Mutating a nanobody against an SCP2 domain

The target was the SCP2 sterol-binding domain-containing protein of Peribacillus tepidiphilus, possibly just one domain of it. The site combined a hydrophobic helical surface with the exposed edge of a strand. All structures and binding outcomes here were computed, and none was measured.

Target sequence: MSELLKQFIKECNKRNHISLLLPEKGMYVKILIGESQYGFFISKEAITLELSEESHTIVQIECNLQTATAWLSGKMKLQELINQKTMKVKGSFRDVLRLESIVMLAKPY

Starting nanobody: QVQLQESGGGLVQAGGSLRLSCAASGRTSSISDMGWFRQAPGKEREFVAAIEISSGNTNYADSVKGRFTISRDNAKNTVYLQMNSLKPEDTAVYYCAANKRDAGGYMSFYWGQGTQVTVSS

The two are predicted to dock like this:
């Protein structure tokens, strides 16, 4: 999981146009896989593994490792995984859909 | 189960106006947000506007601020998108979207079939 997140963050930070989608106050994405917790923080400047105490926006995702891999690699969209009930998500409507756009733009084709 | 039905799309000249409607039916009591997205040919689907059902708080994409207004009929499960000062760049299929939350706050998403809006110059 940690290597998957590092690779995802690396791909996101390569994309100059993602900044148009980034929230002004930042967004923390928490990923729960079994008893393990992972996360990354999205801001106007960069996407990092560190949590900012100034963030008031949290998106929480529950899934297994295979589902997280399919999502973060761009194989499947977040909405598809939610509808298949392989992923459970908490967050604001806008933040969750913004997150999907960021993940989709981070992919090479 | 939630079904969303859009209406009000069509052909309009640049500078004109249209009003889209989206009626929700089925198990609607836990819908927390409704909104509009659009997709032009060859482009990714993009956010347009959303309204939080309980508060009435609205949110808009920068490209439509000041021109589009989302509203909700308090007595109905219907949201509207008033589109003014339309530009050819607004040409797209417009999709209504809703989310429901379960008791734990976990989301489900629902989409309408889409309605075509075409703005001619």
């Amino acid at each position: 999981m940690s290597e998957l997140l590092k690779q995802f963050i690396k791909e996101c930070n390569k994309r100059n146009h993602i900044s148009l989608l980034l929230p002004e106050k930042g967004m923390y994405v928490k990923i729960l896989i079994g008893e393990s917790q992972y996360g990354f923080f999205i801001s106007k400047e960069a996407i990092t593994l560190e949590l900012s105490e100034e963030s008031h926006t949290i998106v929480q995702i529950e899934c297994n490792l295979q589902t997280a891999t399919a999502w973060l690699s761009g194989k499947m969209k977040l909405q598809e995984l939610i509808n298949q009930k392989t992923m459970k998500v908490k967050g604001s409507f806008r933040d969750v859909l913004r997150l999907e756009s960021i993940v989709m733009l981070a992919k090479p084709y | 189960q939630v079904q969303l039905q859009e209406s009000g799309g069509g052909l309009v000249q640049a500078g004109g106006s249209l009003r889209l409607s989206c009626a929700a039916s089925g198990r609607t009591s836990s819908i927390s947000d409704m909104g509009w997205f659009r997709q032009a040919p060859g482009k990714e689907r993009e956010f347009v506007a959303a309204i939080e059902i309980s508060s009435g708080n609205t949110n808009y994409a920068d490209s439509v601020k000041g021109r589009f207004t989302i509203s909700r009929d308090n007595a109905k499960n219907t949201v509207y998108l008033q589109m003014n000062s339309l530009k050819p760049e607004d040409t797209a299929v417009y999709y209504c979207a809703a989310n429901k939350r379960d008791a734990g706050g976990y989301m489900s998403f629902y989409w309408g079939q889409g309605t075509q809006v075409t703005v001619s110059s």

Numbering is sequential along each chain and follows no antibody scheme. In the starting model, the nanobody's CDR3 lay along target residues Lys88 to Gly91, while CDR and framework side chains gathered around target Phe93. Every mutation was in the nanobody, and each variant was made from and compared with the running best, initially the starting design.

1. In p.Asp33Ser/p.Tyr106Phe, CDR1 lost an aspartate that lay against target Phe93. CDR3 lost the hydroxyl of a tyrosine that hydrogen-bonded to target Glu62 and rested on Lys88, Val89 and Lys90. Predicted affinity fell, and no reliable pose emerged. Phenylalanine cannot make that bond, though the serine may also have contributed.

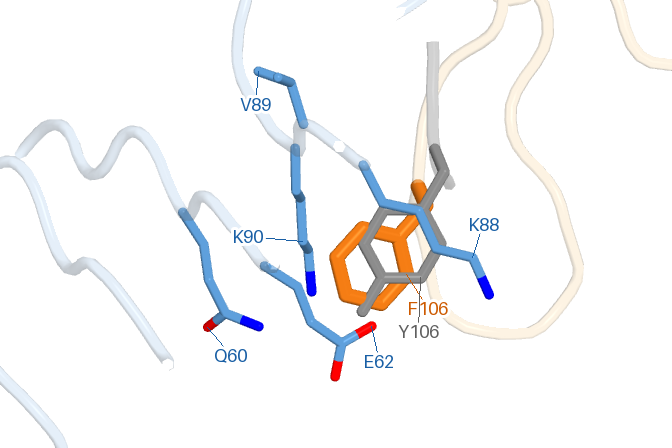
Position 106 in p.Tyr106Phe with target Glu62 and Lys88 to Lys90, showing the old side chain in gray, the new in orange and target residues in blue. Here and below, any dashes link polar atoms that lie close in one sampled model; the text follows the consensus of the predictions, so the two can differ.

2. The variant p.Gly104Tyr/p.Tyr106Asn replaced the same tyrosine and a CDR3 glycine whose backbone hydrogen-bonded to target Lys90. Predicted affinity fell, with the binding mode uncertain. Asparagine is probably too short to both cover the strand and reach Glu62.

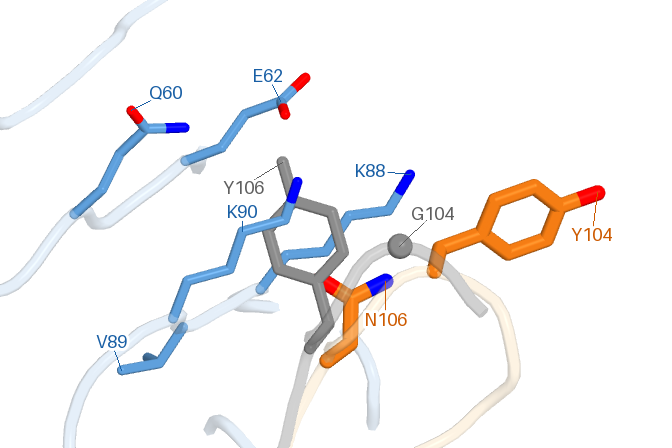
The mutations p.Gly104Tyr/p.Tyr106Asn near target Glu62, Lys88 and Lys90.

3. Next, p.Arg101Asn/p.Tyr106Leu/p.Met107Phe altered Tyr106 and two other CDR3 contacts. Arg101 had bonded to the backbone of target Gly91. Met107 had paired backbones with target Val89 and touched Gly91, Phe93 and Val96. Predicted affinity dropped, and the nanobody could not be placed reliably. A rigid ring may fit less easily than methionine, but the mutations were not separated.

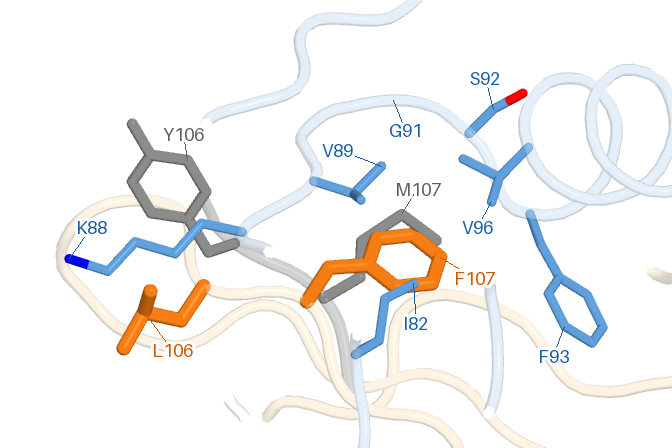
The mutations p.Tyr106Leu/p.Met107Phe among target Ile82, Val89, Phe93 and Val96.

4. With p.Gly35Leu/p.Gly105Val, branched side chains replaced a CDR1 glycine grazing target Phe93 and a CDR3 glycine grazing Val89 and Lys90. The result was a fall in predicted affinity and no dependable pose. Either position may have lacked room.

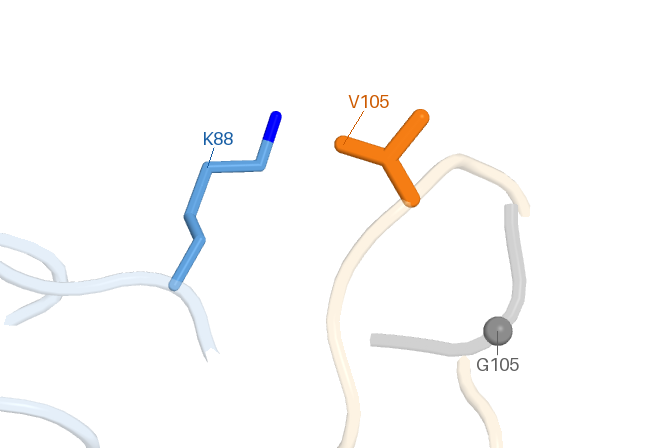
The mutation p.Gly105Val near target Lys88, overlaid on the starting pose.

5. The CDR3 variant p.Lys100Thr/p.Arg101Tyr/p.Phe109Asn replaced a lysine without steady contacts, the arginine bonded to target Gly91, and a phenylalanine packed against target Gln79, Ile82, Phe93, Val96 and Leu97. Predicted affinity rose, making this the running best. Tyr101 hydrogen-bonded to the backbone of both Gly91 and Phe93. Asn109 bonded to Gln79 and the Asn83 backbone and lay against Ile82, while Thr100 made no lasting contact. In the framework, Glu44 gained a salt bridge with target Lys77 and Phe47 met Leu97. Tyr106 lost its contact with Val89, and framework Trp111 its bond to Gln79. The new polar anchors plausibly outweighed the lost packing, though no single mutation could be credited.

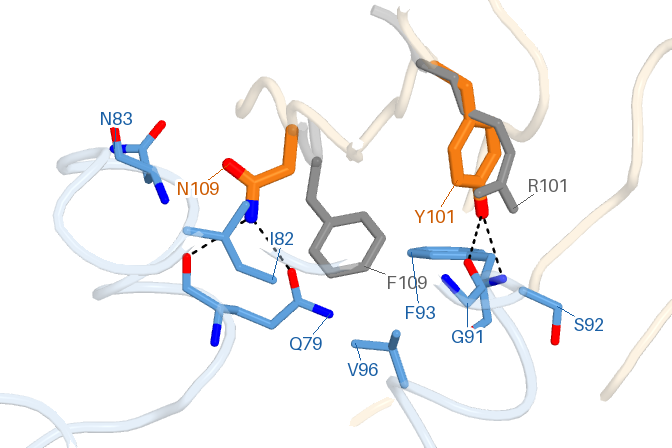
The mutations p.Arg101Tyr/p.Phe109Asn with target Gln79, Ile82, Asn83, Gly91 and Phe93.

6. In p.Asp33Leu/p.Tyr106Glu, the replaced residues had contacted target Phe93 and Glu62, respectively. Predicted affinity fell sharply, leaving no trustworthy pose. Besides removing the ring, glutamate could have put a negative charge beside Glu62.

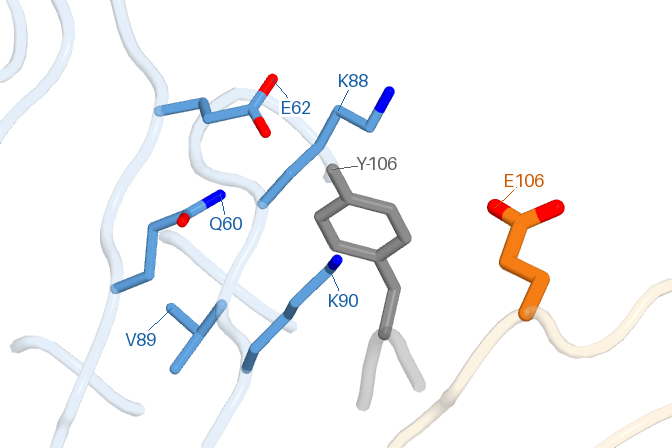
The mutation p.Tyr106Glu with target Glu62, Lys88 and Lys90, overlaid on the earlier pose.

7. The pair p.Ala50Ser/p.Tyr101Trp changed a CDR2 alanine touching target Phe93 and the tyrosine bonded to the nearby target backbone. A steep fall in predicted affinity followed, and the pose was unresolved. Tryptophan lacks the tyrosine hydroxyl, and serine may have suited the aromatic surface less well than alanine.

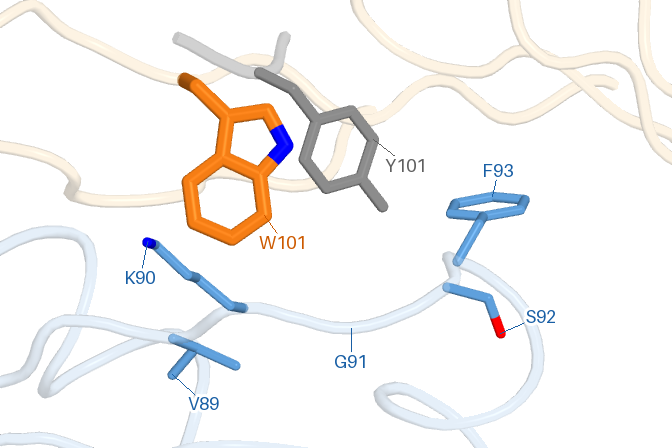
The mutation p.Tyr101Trp beside target Val89 to Phe93.

8. The variant p.Asn59Asp/p.Asn99Asp/p.Gly105Leu altered Asn59 in CDR2, now only brushing target Arg94, Asn99 in CDR3, which lay against Phe93, and the glycine near Val89. Predicted affinity fell a long way, without a credible pose. Burying an acid against Phe93 or crowding the strand could each have been costly.

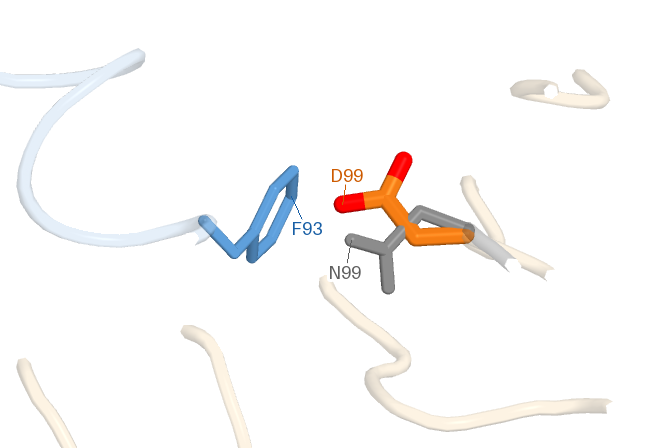
The mutation p.Asn99Asp beside target Phe93, overlaid on the earlier pose.

9. Both glycines near target Lys90, one bonded to it and one skimming it, were replaced in p.Gly104Gln/p.Gly105Asp. Predicted affinity dropped steeply, and the docking was unreliable. The loop may have needed at least one glycine to bend onto the strand.

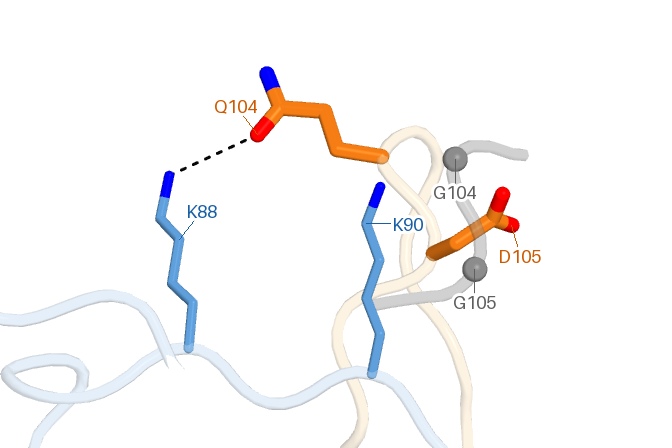
The mutations p.Gly104Gln/p.Gly105Asp near target Lys88 and Lys90.

10. In p.Asp33Gly/p.Gly104Ile, the side chain touching target Phe93 was removed and the glycine bonded to Lys90 became isoleucine. Predicted affinity fell heavily, with no settled pose. Lost packing, or a β-branched residue restricting the loop, might explain it.

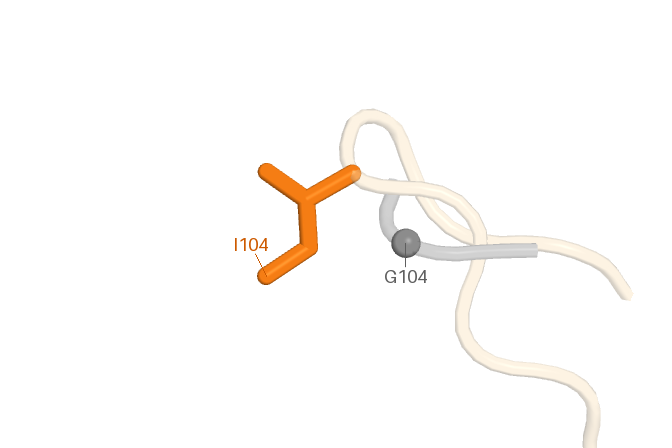
The mutation p.Gly104Ile overlaid on the earlier pose, with no target residue close enough to draw.

11. The variant p.Asn99Trp/p.Tyr106Gly enlarged a residue facing target Phe93 and removed the ring covering Lys88 and Lys90. There was a large fall in predicted affinity and no convincing placement. Glycine could supply none of the tyrosine's side-chain contacts, which left the effect of tryptophan unclear.

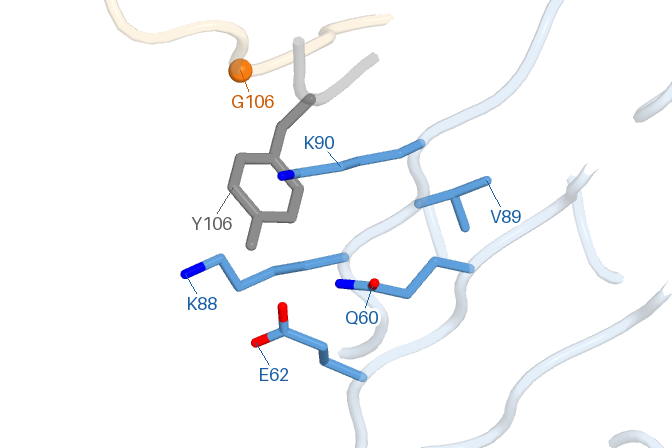
The mutation p.Tyr106Gly with target Glu62 and Lys88 to Lys90, overlaid on the earlier pose.

12. With p.Tyr101His/p.Tyr106Asn/p.Ser108Thr, the tyrosines bonded to target Gly91 and Glu62 changed along with a CDR3 serine in marginal contact with Ile82. Predicted affinity fell markedly, and the pose was indeterminate. Shortening both tyrosines probably loosened the loop's hold.

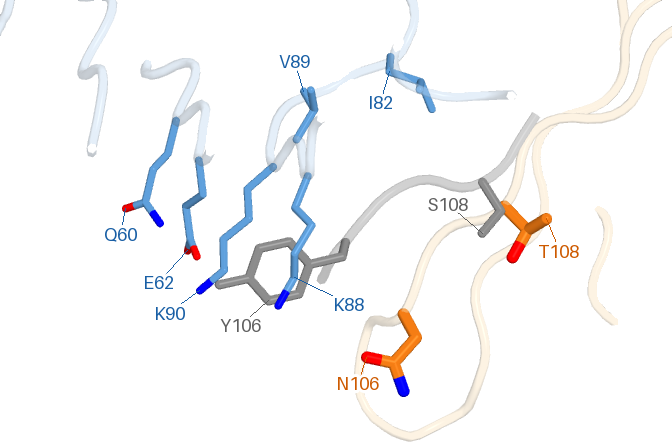
The mutations p.Tyr106Asn/p.Ser108Thr with target Glu62, Ile82 and Lys88 to Lys90, overlaid on the earlier pose.

13. The pair p.Asn59Asp/p.Tyr101Gln put an acid near target Arg94 and replaced the tyrosine bonded to Gly91 and Phe93. Predicted affinity fell far, with no reliable model of the complex. Flexible glutamine may have held those backbone groups poorly, and any attraction to Arg94 did not compensate.

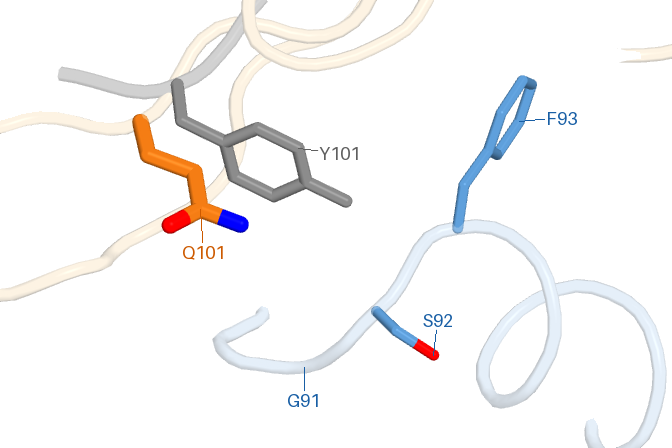
The mutation p.Tyr101Gln beside target Gly91, Ser92 and Phe93.

14. In p.Tyr101Gly/p.Tyr106Ala, the rings reaching target Gly91 and Glu62 were both removed. Predicted affinity plunged, and the nanobody found no clear position. Neither replacement could offer a side-chain hydrogen bond or much packing surface.

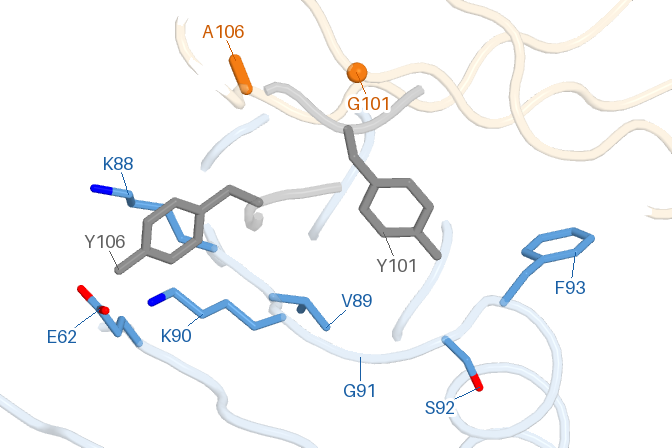
The mutations p.Tyr101Gly/p.Tyr106Ala with target Glu62 and Lys88 to Phe93, overlaid on the earlier pose.

15. The variant p.Asn99Tyr/p.Tyr101Ile/p.Tyr106Gly replaced those same tyrosines and added one at the position facing target Phe93. Again predicted affinity fell sharply, with the pose in doubt. Losing both existing anchors could have masked any effect at position 99.

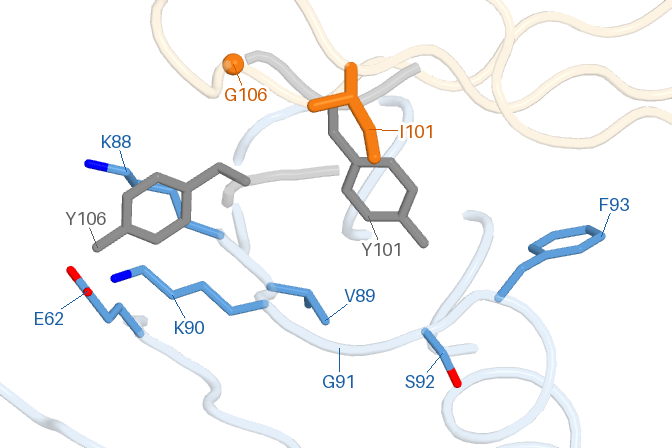
The mutations p.Tyr101Ile/p.Tyr106Gly with target Glu62 and Lys88 to Phe93, overlaid on the earlier pose.

16. In p.Met34Val/p.Gly104Lys, a CDR1 methionine with no steady target contact changed together with the glycine bonded to target Lys90. Predicted affinity rose, and this became the running best. Lys104 kept the backbone bond and Val34 made no regular contact, so the interface did not explain the gain. Position 104 evidently did not require glycine, and the earlier falls may have reflected the particular replacements or their accompanying mutations.

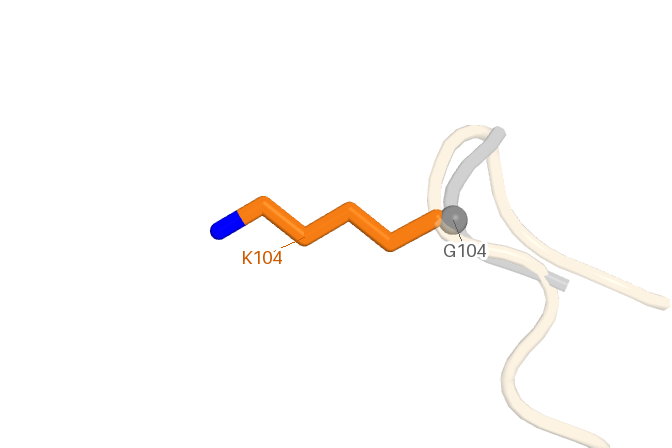
The mutation p.Gly104Lys, with no target residue close enough to draw.

17. On its own, p.Tyr101His put a smaller ring in place of the tyrosine bonded to target Gly91 and Phe93. Predicted affinity fell. Histidine kept the bond to the Gly91 backbone but lost the one to Phe93, and nanobody Trp111 came away from Gln79. Tyrosine's reach, with a hydroxyl able to both donate and accept, probably suited this loop better.

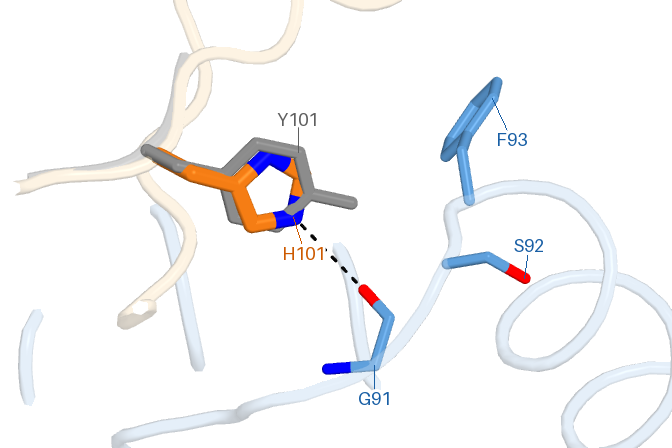
The mutation p.Tyr101His beside target Gly91, Ser92 and Phe93.

18. The single mutation p.Asn99Arg lengthened and charged a residue lying against target Phe93. Predicted affinity fell steeply. Arg99 still touched Phe93 and bonded to the Gly91 backbone, but the nanobody shifted. Its Phe47 and Asn59 engaged target Arg94, and Tyr101 bonded to the Val89 backbone. Lost were the Glu44 salt bridge to target Lys77, Phe47's contact with Leu97 and Ala50's with Phe93. Accommodating arginine seemed to cost more than the new bonds returned.

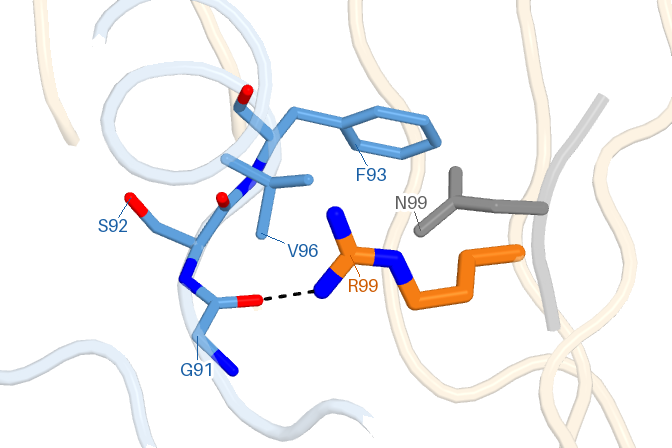
The mutation p.Asn99Arg with target Gly91, Ser92, Phe93 and Val96.

19. The asparagine against target Phe93 was also replaced in p.Asn99Tyr, this time alone. Predicted affinity rose, giving a new running best. Tyr99 packed against Phe93 and Gln79 and hydrogen-bonded to Gln79. A neutral ring with a polar tip plausibly suited this boundary between hydrophobic and polar surface. The fall in variant 15 therefore probably came from removing the other tyrosines.

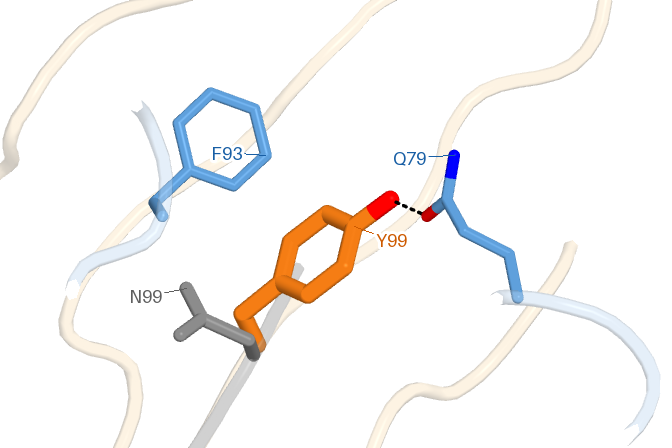
The mutation p.Asn99Tyr with target Gln79 and Phe93.

The best design overall was variant 19, which carried p.Met34Val/p.Asn99Tyr/p.Lys100Thr/p.Arg101Tyr/p.Gly104Lys/p.Phe109Asn. Its predicted affinity was far above that of the start, although the modelled interface was only moderately confident.

Final nanobody: QVQLQESGGGLVQAGGSLRLSCAASGRTSSISDVGWFRQAPGKEREFVAAIEISSGNTNYADSVKGRFTISRDNAKNTVYLQMNSLKPEDTAVYYCAAYTYDAKGYMSNYWGQGTQVTVSS

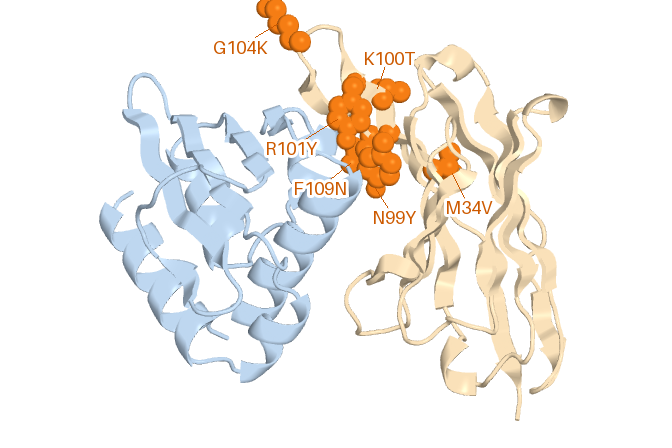
The whole final complex, with the target in pale blue, the nanobody in pale orange and side chains that differ from the start as orange spheres.

The predictions favored enclosing target Phe93 and Leu97, here with nanobody Asp33, Phe37, Phe47, Ala50 and Tyr99, and forming hydrogen bonds around that patch. Single mutations best supported tyrosine at 99, reaching target Gln79, and at 101, holding the Gly91 and Phe93 backbone. Tyr106 also appeared important, bonding to target Glu62 and covering Lys88 and Lys90. Every variant lacking it fell in predicted affinity, although it was never changed alone.

Along the strand, the models favored backbone bonds from nanobody positions 104 and 107 to target Lys90 and Val89, with flexible, hydrophobic Met107 against Ile82 and Val96. Polar Asn109 suited target Gln79 and Asn83, and acidic framework Glu44 paired with target Lys77 and Lys107. The predictions argued against arginine at 99 and histidine at 101. Less firmly, since those mutations came in combinations, they also disfavored replacing Asp33, Gly105 or Tyr106.